Biochemist: The target is an iron-sulfur cluster assembly accessory protein from an Elusimicrobiota bacterium: MPNLFDVTDRAAARARQLLSGRGPDAALRVRVIPGGCSGLSYALAPLDGPAPAGDQRVESNGLAVYVERQSLLYLAGTTLDYESNIFASRFTFKNPNAAEACSCGESFAPRAGLPTDNVRPTPCKK

The starting design is an 89-residue minibinder: SEARRFINRLYNILDDTLDILKELIEKGVSEEEFEDYFRAGKNAVRTLKRFVKEVSEKEYEKFKKYAKKVEKRMEELREEYLRLLRERN

Here is the predicted structure of the unmutated complex.
């Protein structure tokens, strides 16, 4: 059975650490919001309280993840991973629908139906 | 069944795409924001069709036909948006 949103072993392990002590309803919430170099970015956070109406709940690797209603089209088929190196440790998104990743690694442009229209860069802002 | 429930979720996502496009028109979002969402919706339709085929080849042709209707409605909404955008200028 395919999953709308997948979580790797590394990401699940890290997420469980961050969710530790939050009780039986502990989950992550993911959204796509305006911002970043490509005009859109990912927002990932623990879910505090009940999930908003319309969110899609998926379970992957023993982790409950709620995907914001408006964001689901951007995120369908995406895999959440966790990468760590000597400079930083962070969650990363492997999104098959992204045409190009921003240099900061937190934004993307939606893939267009034509190759020449698949990138809409936006200046990176603080 | 589990497969039926999964496929029904995919139908709901398609319907929701149309509702969100209508909401974006009502809000008067920028052309860039509308076109970004429209393109994401077109890409997602391909992904959703693949998911249905993986789960049930029997249901795939039915879903594909419905998705074609949704894409046609998406194009109609895009035309409406562009028309309203021109009228504001």
């Amino acid at each position: 059975m395919p999953n709308l949103f997948d979580v790797t072993d590394r990401a699940a392990a890290r997420a469980r650490q961050l969710l530790s002590g939050r009780g039986p309803d502990a989950a992550l919430r993911v959204r796509v919001i305006p911002g970043g170099c490509s005009g859109l970015s990912y927002a990932l956070a623990p879910l505090d309280g009940p999930a908003p109406a319309g969110d899609q709940r998926v379970e992957s690797n023993g982790l409950a993840v709620y995907v914001e209603r408006q964001s689901l089209l951007y995120l369908a088929g995406t895999t959440l991973d966790y990468e760590s190196n000597i400079f930083a440790s962070r969650f990363t998104f492997k999104n098959p629908n992204a045409a190009e990743a921003c240099s900061c690694g937190e934004s993307f442009a939606p893939r267009a139906g034509l190759p020449t229209d698949n990138v809409r860069p936006t200046p990176c802002k603080k | 069944s589990e497969a039926r429930r999964f496929i029904n979720r995919l139908y709901n996502i398609l319907d929701d795409t149309l509702d969100i496009l209508k909401e974006l028109i009502e809000k008067g979002v920028s052309e860039e924001e509308f076109e970004d969402y429209f393109r994401a919706g077109k890409n997602a339709v391909r992904t959703l069709k693949r998911f249905v085929k993986e789960v049930s080849e029997k249901e795939y042709e039915k879903f594909k036909k419905y998705a074609k209707k949704v894409e046609k409605r998406m194009e109609e909404l895009r035309e409406e948006y562009l028309r309203l955008l021109r009228e504001r200028n």

Where do they meet?

Structural biologist: Two binder helices cover the target's N-terminus, Met1 to Leu4, and a helical stretch carrying Arg69, Gln70, Leu72, Leu73 and Tyr74. The target's Gln56, Arg57 and Asn97 border the site. These structures are computed, so every effect on binding is a prediction, not a measurement.

Biochemist: The first round pairs D16N with F51L. Binder Asp16 forms a salt bridge with target Arg69, and Phe51 rests on target Pro2, Leu4 and Gly77.

Structural biologist: Predicted stability is about unchanged, so the starting design stays. Asn16 hydrogen-bonds to Arg69, including its backbone, perhaps compensating for the salt bridge. Leu51 only grazes Pro2 and Gly77.

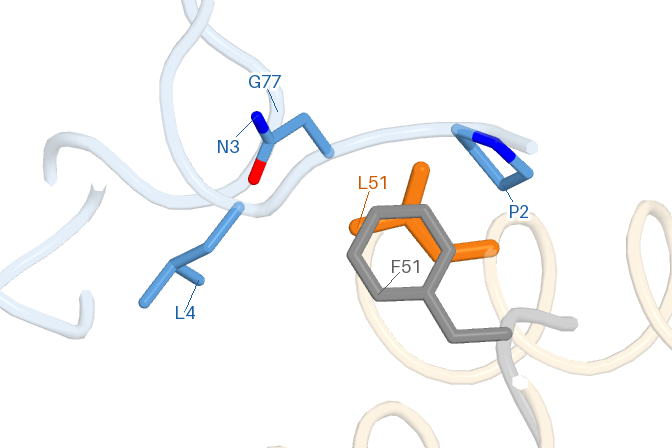
F51L near target Pro2, Asn3, Leu4 and Gly77, with the old side chain gray, the new one orange and target residues blue. Here and below, any dashes link polar atoms that lie close in one sampled model; the text counts only contacts that most of the models share.

Biochemist: What about T17R with Y37T? Both original residues lie against target Leu73.

Structural biologist: Together they are predicted to destabilize the complex, and no reliable pose emerges. A long, charged arginine and the loss of an aromatic ring could each spoil the cover over that hydrophobic leucine.

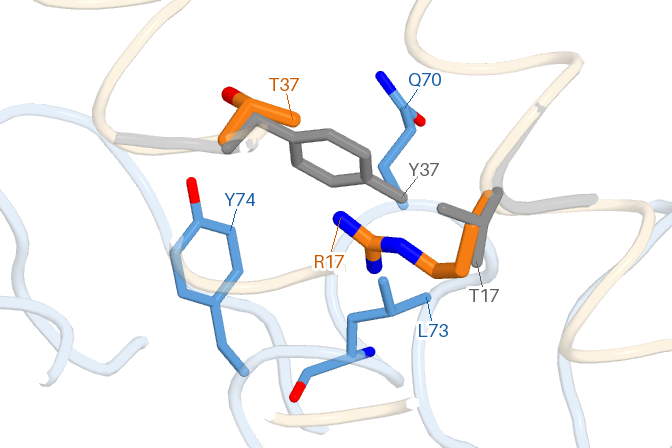
T17R and Y37T, laid onto the earlier pose, near target Gln70, Leu73 and Tyr74.

Biochemist: And N43E, where the asparagine just brushes target Asn97?

Structural biologist: The predicted effect is negligible, and it is not kept. Glu43 packs against Asn97 and the pose shifts, but the closer contact brings no evident gain.

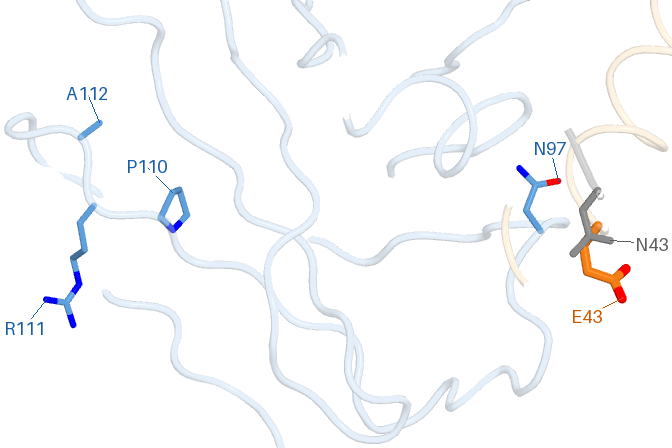
N43E near target Asn97, Pro110, Arg111 and Ala112.

Biochemist: F6L replaces a ring that sits on target Met1 and Pro2.

Structural biologist: That is predicted to destabilize the complex, leaving the pose uncertain. Leucine is still hydrophobic, but may lack the broad face needed to cover methionine and proline.

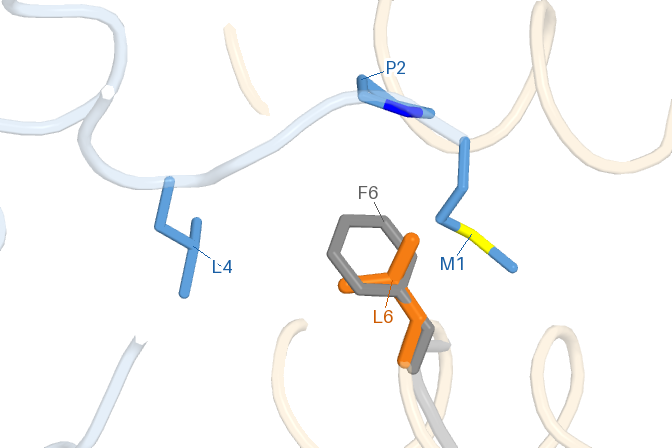
F6L, laid onto the earlier pose, near target Met1, Pro2 and Leu4.

Biochemist: How about E31Q? Glu31 has no persistent contact with the target.

Structural biologist: Predicted stability hardly moves, and the glutamate stays. Gln31 makes no steady contact either, so this charge probably matters little to the interface.

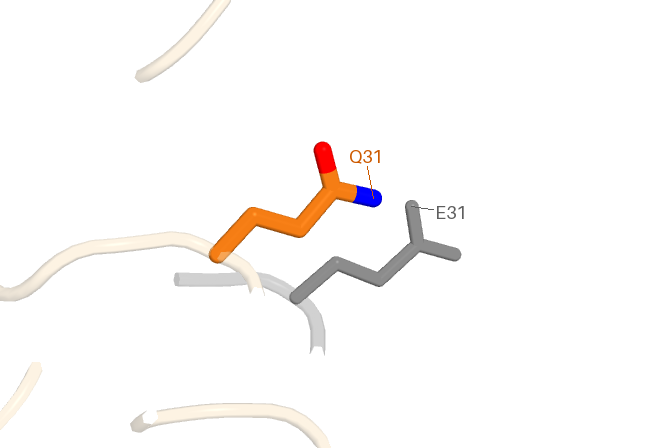
E31Q, with no target residue close enough to draw.

Biochemist: Next come D19N and N43A. Asp19 lightly touches target Arg69, as Asn43 does target Asn97.

Structural biologist: The pair is predicted to leave the complex about as stable, and neither is retained. Asn19 loses steady contact, while Ala43 still skims Asn97. Both positions seem peripheral in this design.

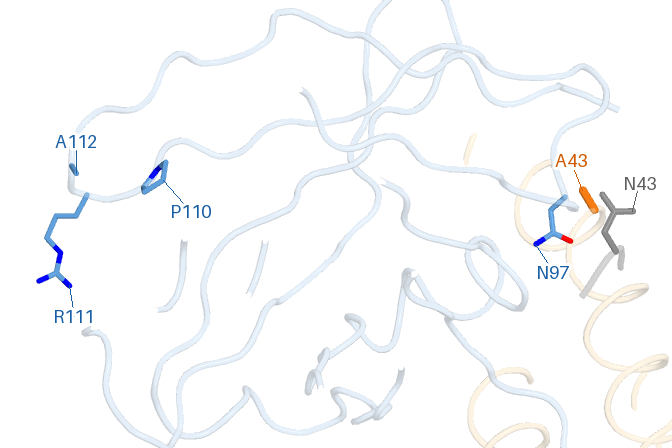
N43A near target Asn97, Pro110, Arg111 and Ala112.

Biochemist: What of T47Y with V55L? Thr47 hydrogen-bonds to target Asn97, and Val55 packs against target Met1 and Pro2.

Structural biologist: Destabilization is predicted, with no dependable pose. Both side chains grow, so crowding is plausible, though the blame cannot be assigned to either alone.

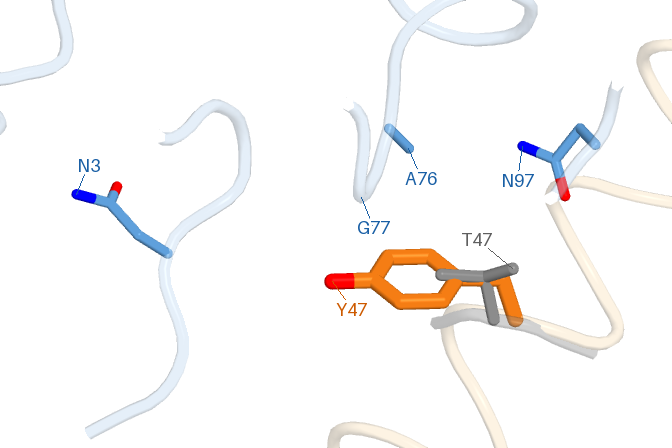
T47Y, laid onto the earlier pose, near target Asn3, Ala76, Gly77 and Asn97.

Biochemist: D19E lengthens the acid at the fringe of target Arg69.

Structural biologist: It makes little predicted difference and is dropped. Glu19 still only brushes Arg69, so the extra reach yields no new salt bridge.

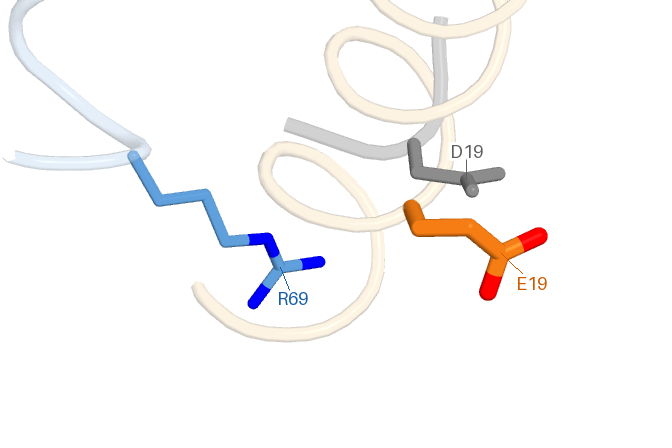
D19E near target Arg69.

Biochemist: F6H puts a different ring in place of the one on target Met1 and Pro2.

Structural biologist: Histidine is predicted to destabilize the complex, and the binder finds no convincing pose. Taken with the leucine result, this suggests the position needs a ring that is both large and nonpolar.

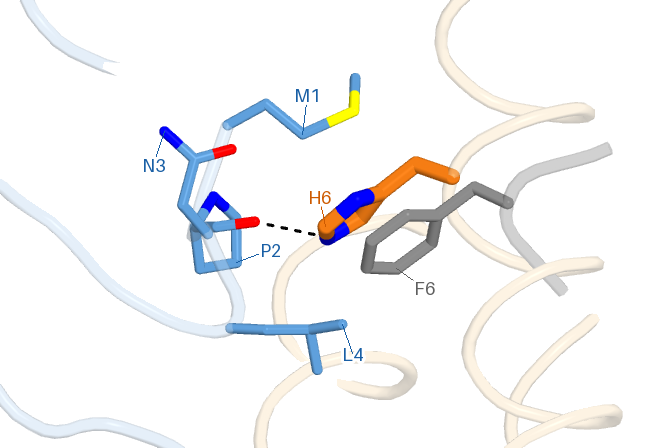
F6H near target Met1, Pro2, Asn3 and Leu4.

Biochemist: Then R39Q, at an arginine without any steady target contact?

Structural biologist: It is predicted to stabilize the complex greatly, giving a new best design so far. Gln39 merely grazes target Pro123, but the pose shifts. Binder Ala40 now packs on target Leu73, Asn43 on target Asn97, and Phe51 on target Asn3, while Thr47 loses its hydrogen bond to Asn97. Removing a positive charge near the target's Arg111 and Arg120 may ease repulsion, since the glutamine's own contact explains little.

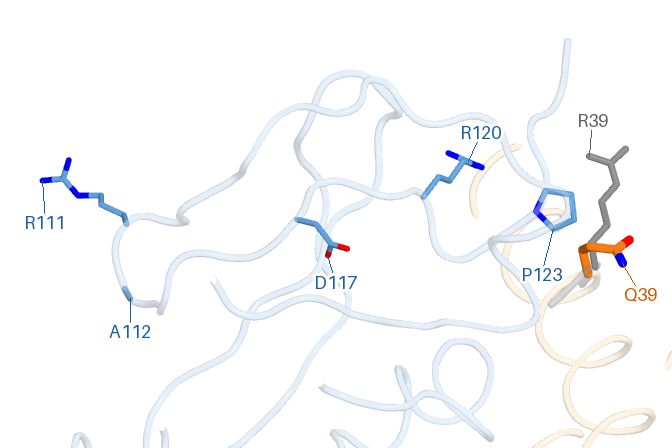
R39Q near target Arg111, Ala112, Asp117, Arg120 and Pro123.

Biochemist: On that design, E23T changes a glutamate that forms a salt bridge with target Arg69.

Structural biologist: The prediction is a strong destabilization, so Glu23 stays. Short, neutral Thr23 has no lasting contact. Binder Arg9 also loses its hydrogen bonds to target Gln56 and the Arg57 backbone, and Phe51 leaves target Asn3. The salt bridge may hold the whole first helix in register.

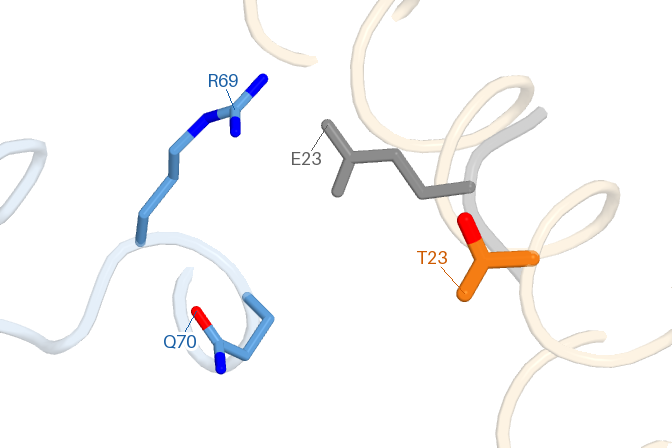
E23T near target Arg69 and Gln70.

Biochemist: What about T17S with D19N? Thr17 rests on target Leu73, and Asp19 just reaches target Arg69.

Structural biologist: The pair is predicted to stabilize the complex, and both carry forward. Ser17 and Asn19 keep those same contacts. Elsewhere, binder Asp36 gains packing on target Leu40, and Tyr37 a backbone hydrogen bond to target Tyr74. The smaller serine may let the helices settle closer, but neither substitution is isolated.

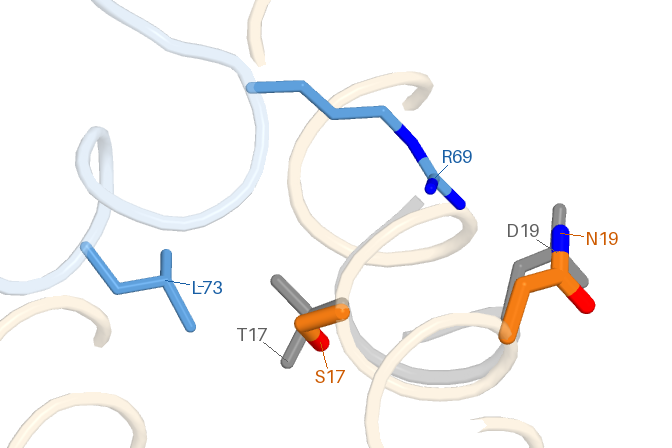
T17S and D19N near target Arg69 and Leu73.

Biochemist: D36F puts an aromatic ring where the aspartate meets target Leu40.

Structural biologist: That is predicted to destabilize the complex severely. Phe36 packs on target Gly39 and Leu40, but the pose moves. Despite some new packing along the first helix, binder Glu23 and Ile20 lose target Arg69, and Arg9 loses its bond to the target's Arg57 backbone. The bulky ring probably pulls the binder away from these anchors.

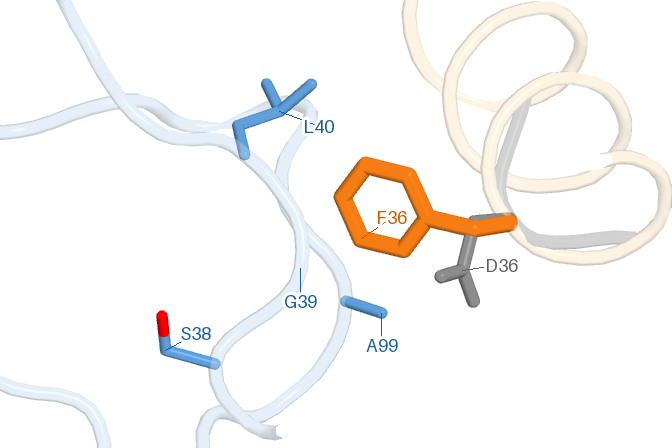
D36F, with the old binder laid onto the new pose, near target Ser38, Gly39, Leu40 and Ala99.

Biochemist: And L10V, at a leucine in only glancing contact with target Leu4?

Structural biologist: Valine is predicted to destabilize the complex. Its contact with Leu4 stays faint. Binder Phe6 gains target Leu4 and Phe51 trades target Asn3 for Gly77, but Arg9 loses its hydrogen bonds to target Gln56 and Arg57. The effect looks indirect, perhaps because beta-branched valine suits a helix less well.

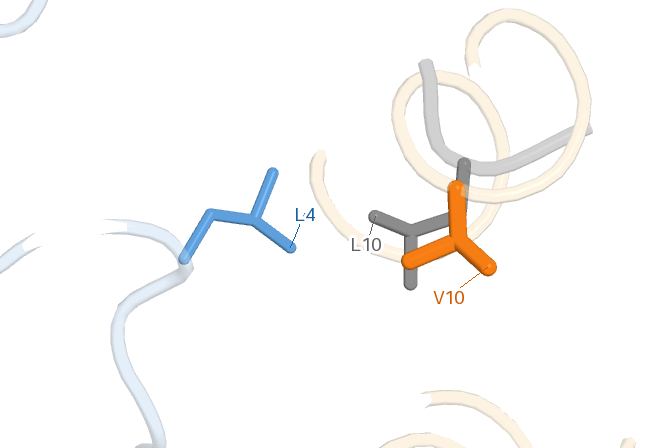
L10V near target Leu4.

Biochemist: Now D36S with Y37M. Asp36 touches target Leu40, while Tyr37 packs on target Leu73 and Tyr74, with a backbone hydrogen bond to Tyr74.

Structural biologist: Stabilization is predicted, making this the best design so far. Ser36 hydrogen-bonds to Tyr74. Met37 keeps the tyrosine's contacts and adds target Gln70, and binder Ile20 reaches Leu73. A small hydroxyl beside a flexible hydrophobic chain seems to fit this patch, though the credit cannot be divided.

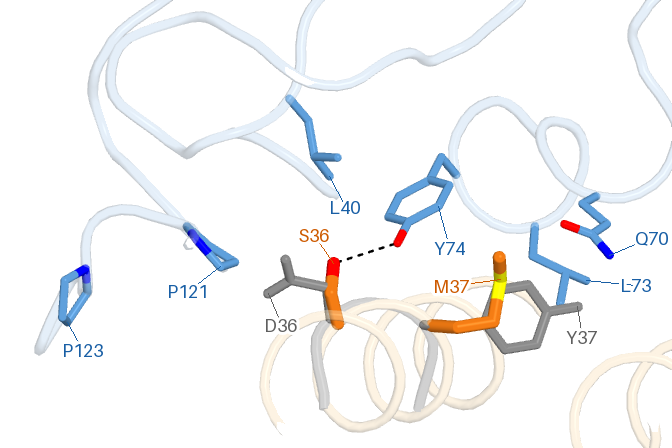
D36S and Y37M near target Leu40, Gln70, Leu73 and Tyr74.

Biochemist: What about D16N with F51A? Asp16 pairs with target Arg69, and Phe51 covers target Pro2, Asn3 and Leu4.

Structural biologist: They are predicted to destabilize the complex sharply, and no trustworthy pose remains. D16N was tolerated alongside Leu51, so suspicion falls on alanine leaving the target's N-terminus uncovered. That is an inference, especially as the design has changed since.

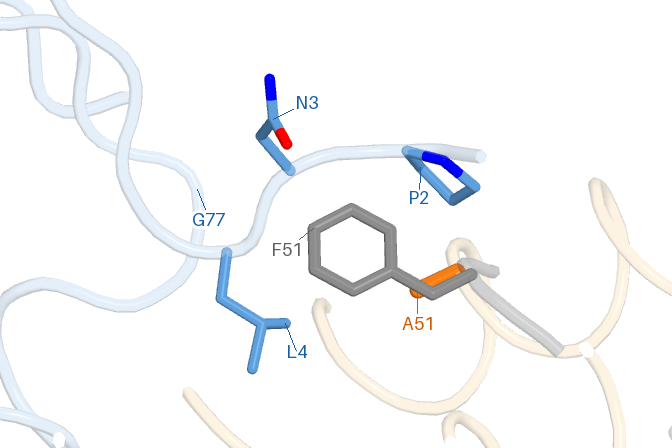
F51A near target Pro2, Asn3, Leu4 and Gly77.

Biochemist: And E33N? Glu33 makes no consistent contact with the target.

Structural biologist: The complex is predicted to be destabilized, so the glutamate stays. Asn33 packs on target Pro34 and the pose shifts. Binder Ile13, Asp16 and Ile20 gain some packing, but Arg9 loses target Leu4 and the Arg57 backbone, and Ile20 slips off target Arg69. The new contacts apparently do not repay those lost.

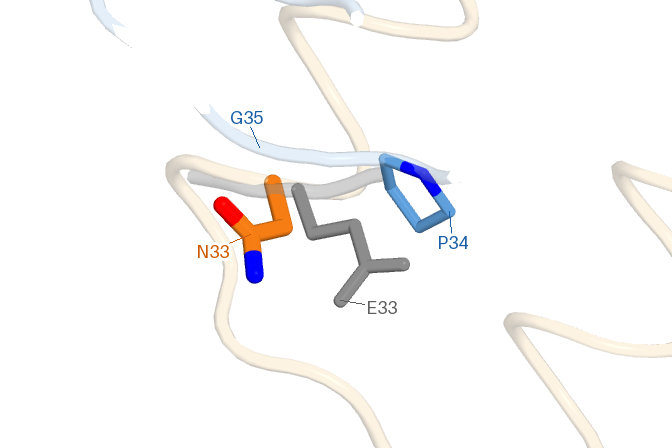
E33N, with the old binder laid onto the new pose, near target Pro34 and Gly35.

Biochemist: Which design comes out best overall?

Structural biologist: The one carrying T17S, D19N, D36S, Y37M and R39Q. It is predicted to form a far more stable complex than the start, with a confidently modeled interface.

Its sequence is: SEARRFINRLYNILDDSLNILKELIEKGVSEEEFESMFQAGKNAVRTLKRFVKEVSEKEYEKFKKYAKKVEKRMEELREEYLRLLRERN

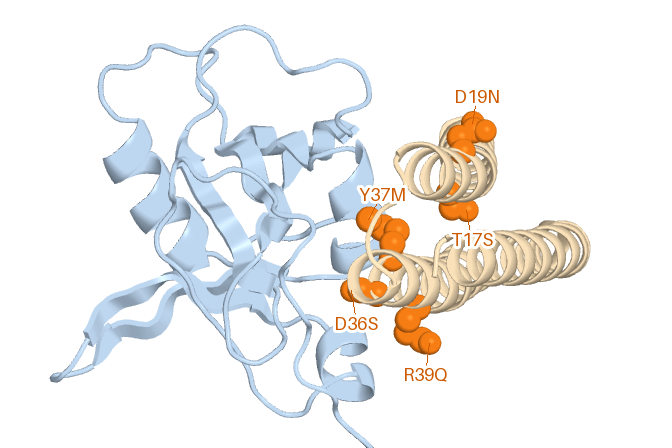
The final complex, with the target pale blue, the binder pale orange and side chains that differ from the start as orange spheres.

Biochemist: So what does this target want from a binder?

Structural biologist: The predictions favor hydrophobic cover over two patches. At the target's N-terminus, that means binder Phe6, Val55 and a sizable nonpolar residue at 51. Around target Leu72, Leu73 and Tyr74, it means Ile13, Ile20 and Met37, with small side chains at 17, 40 and 44, and Ser36 offering a hydrogen bond.

They also favor polar anchors: binder Glu23 on target Arg69, supported by Asp16, and binder Arg9 on target Gln56 and the Arg57 backbone. Position 39 does better with neutral glutamine than with arginine, and Leu10 and Glu33 are worth keeping despite little direct contact.

They argue against replacing Phe6 with leucine or histidine, shortening and neutralizing Glu23, putting a bulky ring at 36, or enlarging 47 and 55 together. Added contacts are poor compensation when the binder loses its hold on the target's Arg69 and Arg57.